# Side-chain edits in a nanobody against a cupin domain

The target was a cupin type-2 domain-containing protein from a Poribacteria bacterium.

Target sequence: MTFGTVYINPGQANPRHMHPNCEEIIYILSGRCDHQLGDEWHALEAGMMLRIPRGVDHCARNTGWDAVRMIIAYSAPDRETIFYDD

Starting nanobody (the binder), numbered sequentially along the chain: EVQLVESGGGLVQAGGSLRLFCAASGFPVSDYKMAWLRQAPGKRREWVALINPRGNTYYADSVKDRFTISRDNAKNTVSLQMNSLKPEDTAIYFCARNESPDDILWGQGTQVTVSS

All structures and binding effects described here were predicted by computation, and none was measured.

Trial 1. The edit N56R replaced an asparagine in the binder's CDR2 that had no stable contact with the target. With N56R included, the binder was predicted to track the parent sequence closely, so the starting design remained the parent. The arginine only grazed target D78, and the opposite charges apparently never formed a useful pair.

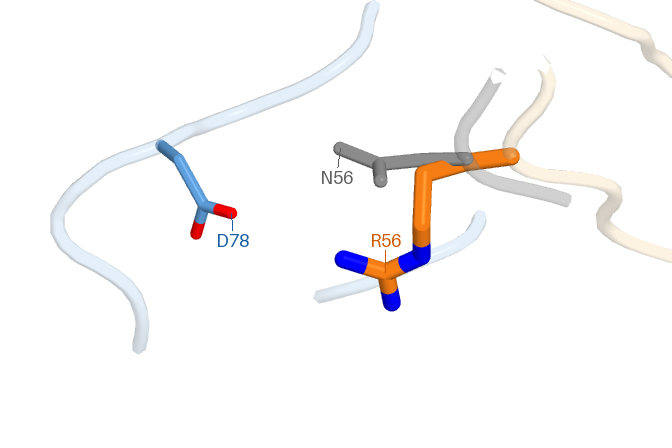
Close-up of N56R near target D78, with the old side chain in gray, the new one in orange and target residues in blue. These views use one predicted model apiece and draw its polar contacts as dashes; a bond that most other predictions lack is treated as absent in the text.

Trial 2. S100K changed a CDR3 serine that lay at the edge of target F83. All told, the variant was predicted to bind no differently, and it was set aside. The lysine brushed F83 just as lightly, suggesting that its added length and charge found no partner.

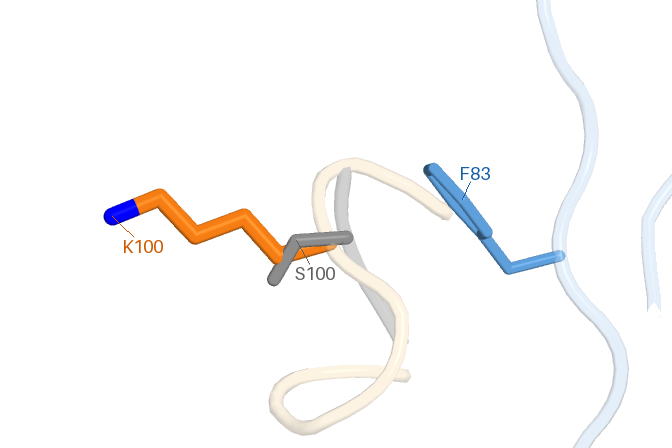
Close-up of S100K with target F83.

Trial 3. N98V altered a CDR3 asparagine that rested against target I82 and F83 and hydrogen-bonded to the F83 backbone. Making this edit compromised predicted binding, and N98 was retained. The variant could not be placed reliably on the target, so its contacts were unknown. Valine has no polar side-chain group, and loss of the hydrogen bond was a plausible cause.

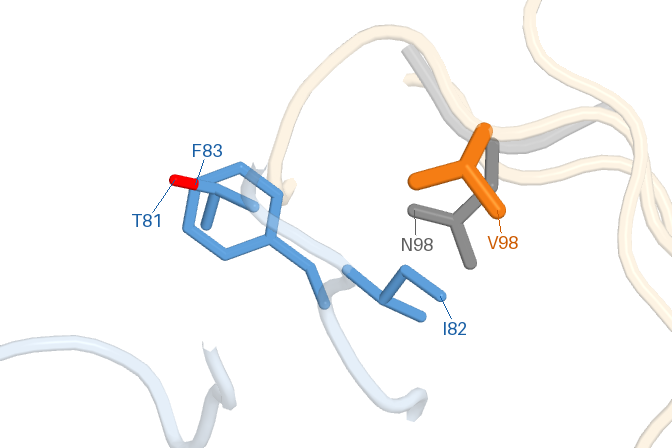
Close-up of N98V with target T81, I82 and F83.

Trial 4. S100D put a negative charge in place of the CDR3 serine bordering target F83. The binder carrying it was expected to keep pace with the parent sequence, which stayed unchanged. The aspartate made only glancing contact with F83, while binder R44 gained a hydrogen bond to the backbone of target G38. Since neither charge mattered at position 100, it probably lay outside the working interface.

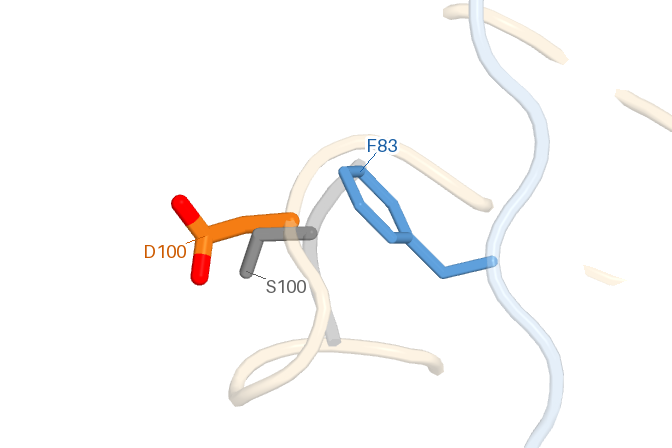
Close-up of S100D with target F83.

Trial 5. K33F+I104H changed a CDR1 lysine that hydrogen-bonded to the backbone of target T81, together with a CDR3 isoleucine that lay against target F83, Y84 and D85. Overall, the variant was predicted to bind far more weakly, and it was discarded. No dependable model of the complex emerged. Phenylalanine could not supply the lysine's hydrogen bond, and histidine may have fitted the aromatic patch poorly, but the loss could not be assigned to either edit.

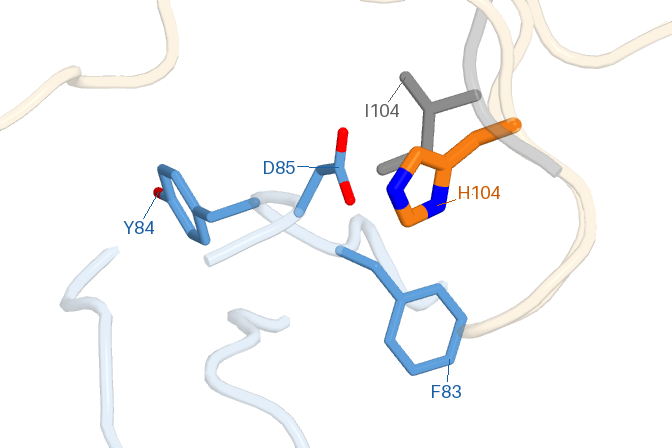
Close-up of I104H with target F83, Y84 and D85.

Trial 6. Y59K replaced a CDR2 tyrosine that only just reached target R54. The edit left predicted binding essentially untouched and was not kept. The lysine stayed equally peripheral, which may explain why a positive charge was tolerated near an arginine. Elsewhere, binder L50 gained packing against target P20, and binder W106 lost its packing against target D85.

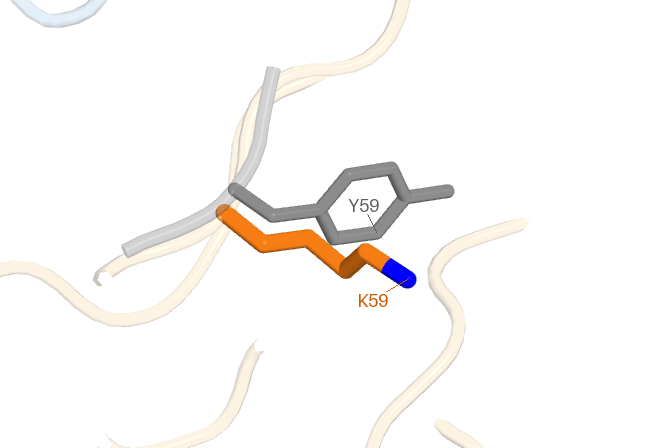
Close-up of Y59K, with no target residue near enough to be drawn.

Trial 7. N98W placed a large aromatic ring at the CDR3 position where asparagine contacted target I82 and F83 and bonded to the F83 backbone. With this edit present, the binder was predicted to underperform the parent sequence, so N98 again stayed. The variant's position on the target was uncertain. Both a small and a large hydrophobic replacement had now fared worse, which suggested that the site favored the size and hydrogen-bonding geometry of the asparagine amide.

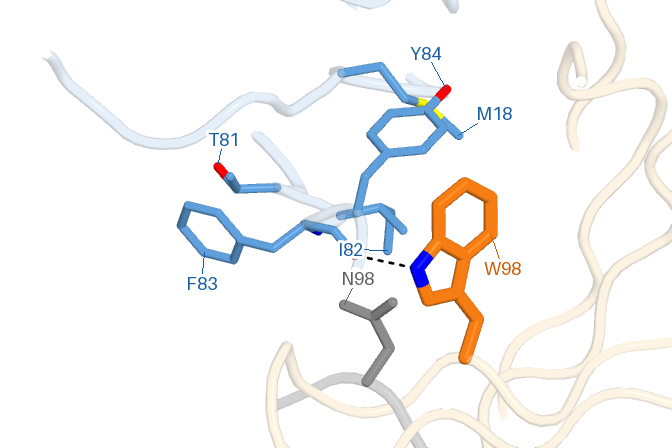
Close-up of N98W with target M18, T81, I82, F83 and Y84.

Trial 8. Y59A removed the ring from the CDR2 tyrosine that skirted target R54. On balance, the variant's computed binding was no different, and the edit was dropped. Alanine remained in marginal contact with R54, binder L50 again met target P20, and binder K64 came near the like charge of target R54. The tyrosine ring evidently contributed little.

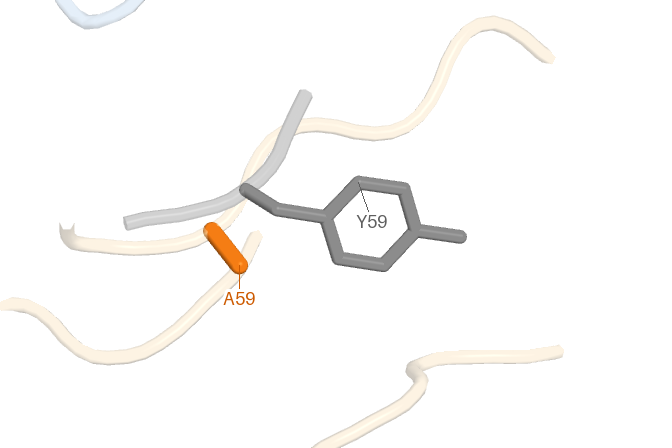
Close-up of Y59A, with no target residue near enough to be drawn.

Trial 9. Y58L changed a CDR2 tyrosine that lay across target P20, N21 and E80. Were this edit made, the prediction indicated, binding would be largely unaffected, and the parent sequence stood. Leucine covered the same target residues, although binder L50 lost its contact with target E80. An aliphatic side chain seemed able to do the work of the ring.

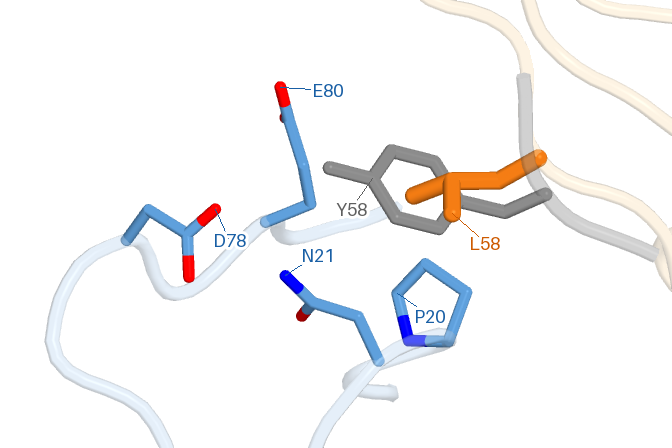
Close-up of Y58L with target P20, N21, D78 and E80.

Trial 10. Y58F removed only the hydroxyl from that tyrosine over target P20, N21 and E80. The resulting binder was predicted to stay level with the parent sequence and was not adopted. Phenylalanine preserved those contacts. Together with the leucine result, this implied that position 58 supplied general nonpolar surface, with no need for the hydroxyl.

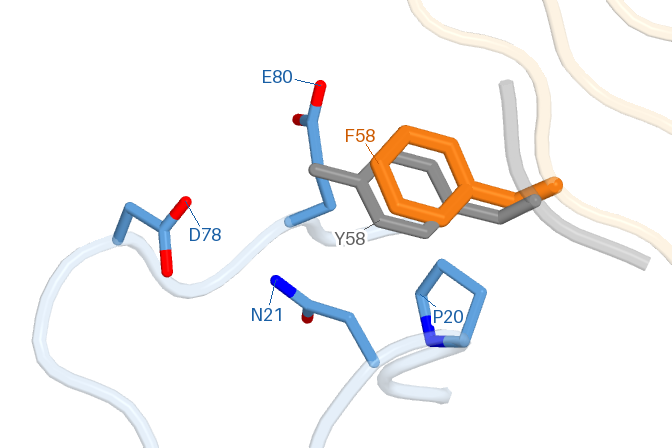
Close-up of Y58F with target P20, N21, D78 and E80.

Trial 11. A35Y+I104V enlarged a CDR1 alanine that lightly touched target I82 and shortened the CDR3 isoleucine against target F83, Y84 and D85. Taken together, the edits gave a variant predicted to bind more weakly, and neither was kept. Its placement was too uncertain to reveal contacts. Tyrosine may have crowded I82, or valine may have left a gap, but the trial did not separate these possibilities.

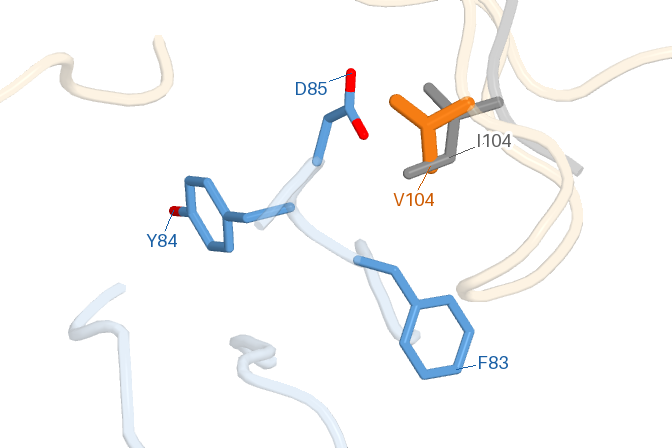
Close-up of I104V with target F83, Y84 and D85.

Trial 12. P28T+N56S changed a CDR1 proline and a CDR2 asparagine, neither in regular contact with the target. Making both edits left expected binding about where it was, and the parent sequence carried on. The new residues also stayed clear of the target, probably the reason they mattered so little. Binder R44 settled against target G38 without evident benefit.

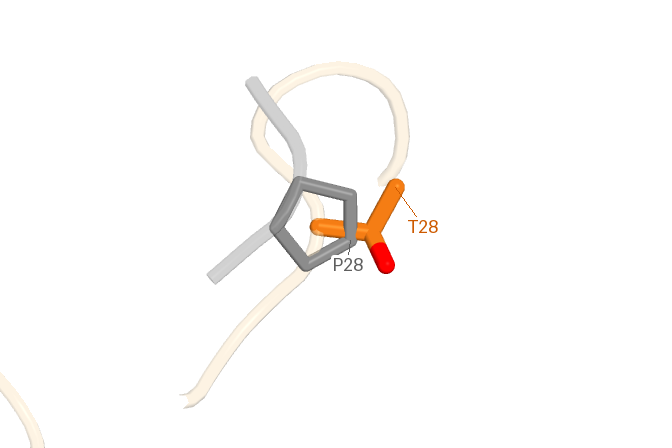
Close-up of P28T, with no target residue near enough to be drawn.

Trial 13. D31S+T57I replaced a CDR1 aspartate and a CDR2 threonine, both without lasting target contacts. With the pair included, the binder was predicted to outbind the parent sequence, and it became the new parent. Neither new residue engaged the target, but binder K33 now lay against target E80, and binder R44 against target G38. The edits may have adjusted the loops, or removing a negative charge may have suited the acidic target surface. The contacts did not settle the cause, and neither edit could be credited alone.

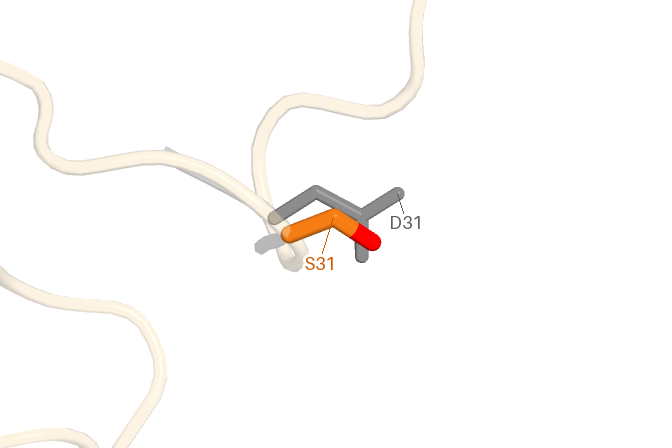
Close-up of D31S, with no target residue near enough to be drawn.

Trial 14. P101I changed a CDR3 proline that sat against target P15 and F83. All told, the variant was predicted to bind more strongly, and it took over as the parent sequence. Isoleucine contacted the same residues. Binder R45 gained a hydrogen bond to the backbone of target Y84, while binder I104 lost its packing against target F83. Since both side chains suited this nonpolar patch, the gain may have come from a small shift that depended on the surrounding sequence.

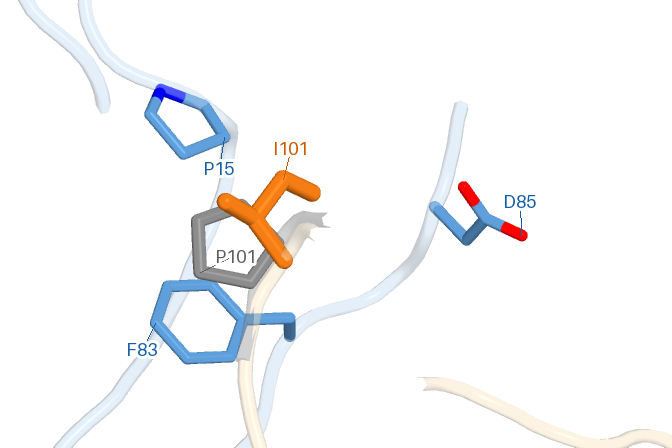
Close-up of P101I with target P15, F83 and D85.

Trial 15. L50P replaced a CDR2 leucine in contact with target P20, E80 and I82. Making the edit improved predicted binding, and it was carried into the parent sequence. Proline kept P20 and I82 but no longer reached E80. The nearby binder W47 left target I82, moved against target G55 and hydrogen-bonded to its backbone. The more compact proline probably gave the tryptophan room to reposition.

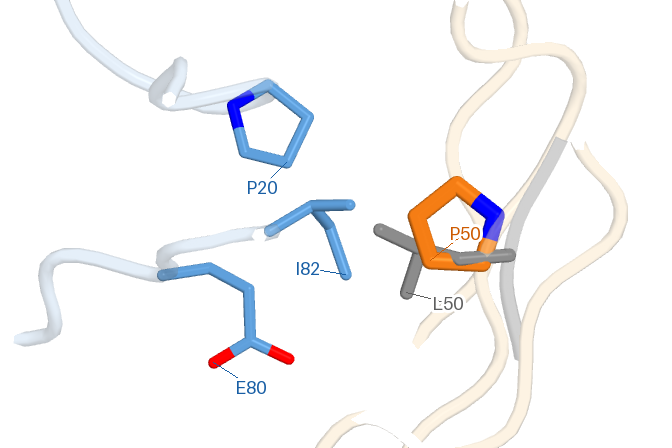
Close-up of L50P with target P20, E80 and I82.

Trial 16. Y59F removed the hydroxyl from the CDR2 tyrosine on the fringe of target R54. With this edit in place, the binder was expected to match the parent sequence closely, and Y59 was left alone. Phenylalanine made the same faint contact, while binder Y58 replaced binder K33 in packing against target E80. As with lysine and alanine, position 59 appeared too peripheral to matter.

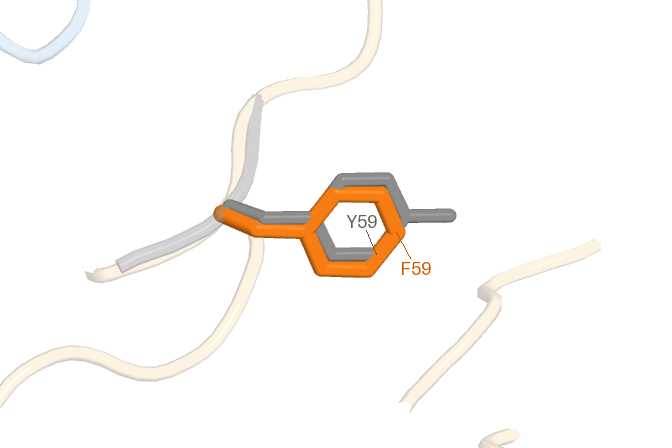
Close-up of Y59F, with no target residue near enough to be drawn.

Trial 17. I101P restored the original CDR3 proline in place of the isoleucine against target P15 and F83. In sum, the variant was predicted to bind no differently, so I101 remained. Proline made the same contacts, and binder Y58 gained one with target E80. The earlier advantage of isoleucine was thus not evident once P50 was present, and the contacts did not explain why.

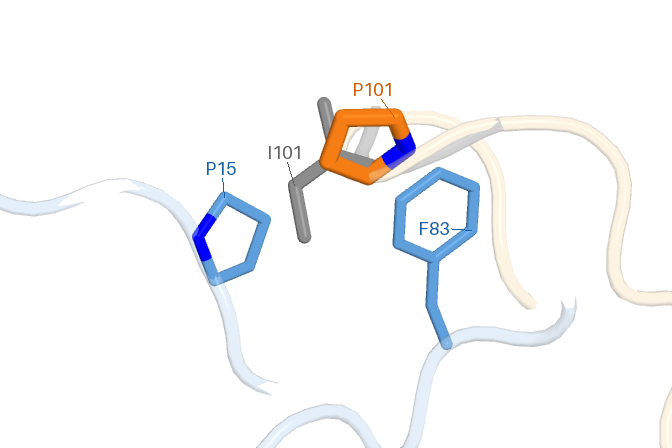
Close-up of I101P with target P15 and F83.

The best design was the parent sequence established in trial 15. It carried D31S+L50P+T57I+P101I, was predicted to bind far better than the starting design, and had a confidently modelled interface.

Final sequence: EVQLVESGGGLVQAGGSLRLFCAASGFPVSSYKMAWLRQAPGKRREWVAPINPRGNIYYADSVKDRFTISRDNAKNTVSLQMNSLKPEDTAIYFCARNESIDDILWGQGTQVTVSS

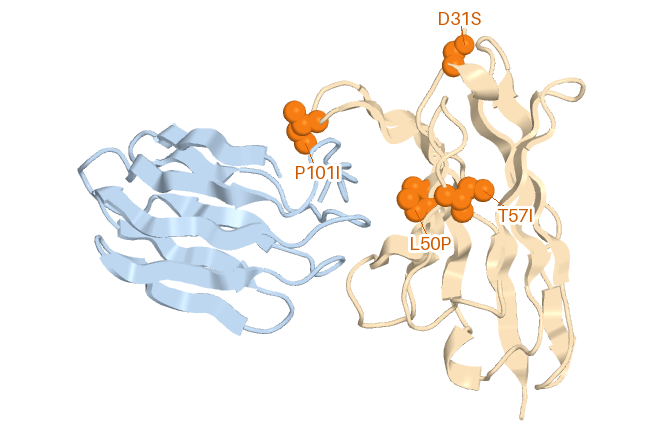
The whole final complex, with the target in pale blue, the binder in pale orange and the side chains that differ from the start as orange spheres.

The predictions favored a binder that met the target's stretch from E80 to D85 with both backbone hydrogen bonds and nonpolar packing. Binder K33, N98 and R45 bonded to the backbones of target T81, F83 and Y84, respectively, and K33 also formed a salt bridge with target E80. Around them, binder I101 lay against target P15 and F83, and binder I104 against target F83 and D85. The framework added L37 and W106 against target Y84, with W106 also hydrogen-bonding to target D85.

Around target P20, the favored arrangement was a compact proline at binder position 50 beside W47, which covered target M18, P20, G55 and Y84. Binder position 58 accepted tyrosine, phenylalanine or leucine, and position 101 took isoleucine or proline in the final background. Framework charges complemented the target, with binder R44 pairing with target D39 and D57 despite the nearby target R16, and binder D61 with target R54. These framework residues were never edited, so their value was inferred from the model alone.

The predictions also favored keeping S31 and I57 as a pair, while the edits tried at binder positions 28, 56, 59 and 100 offered little. They argued against hydrophobic replacements for binder N98, against A35Y+I104V and, most strongly, against K33F+I104H.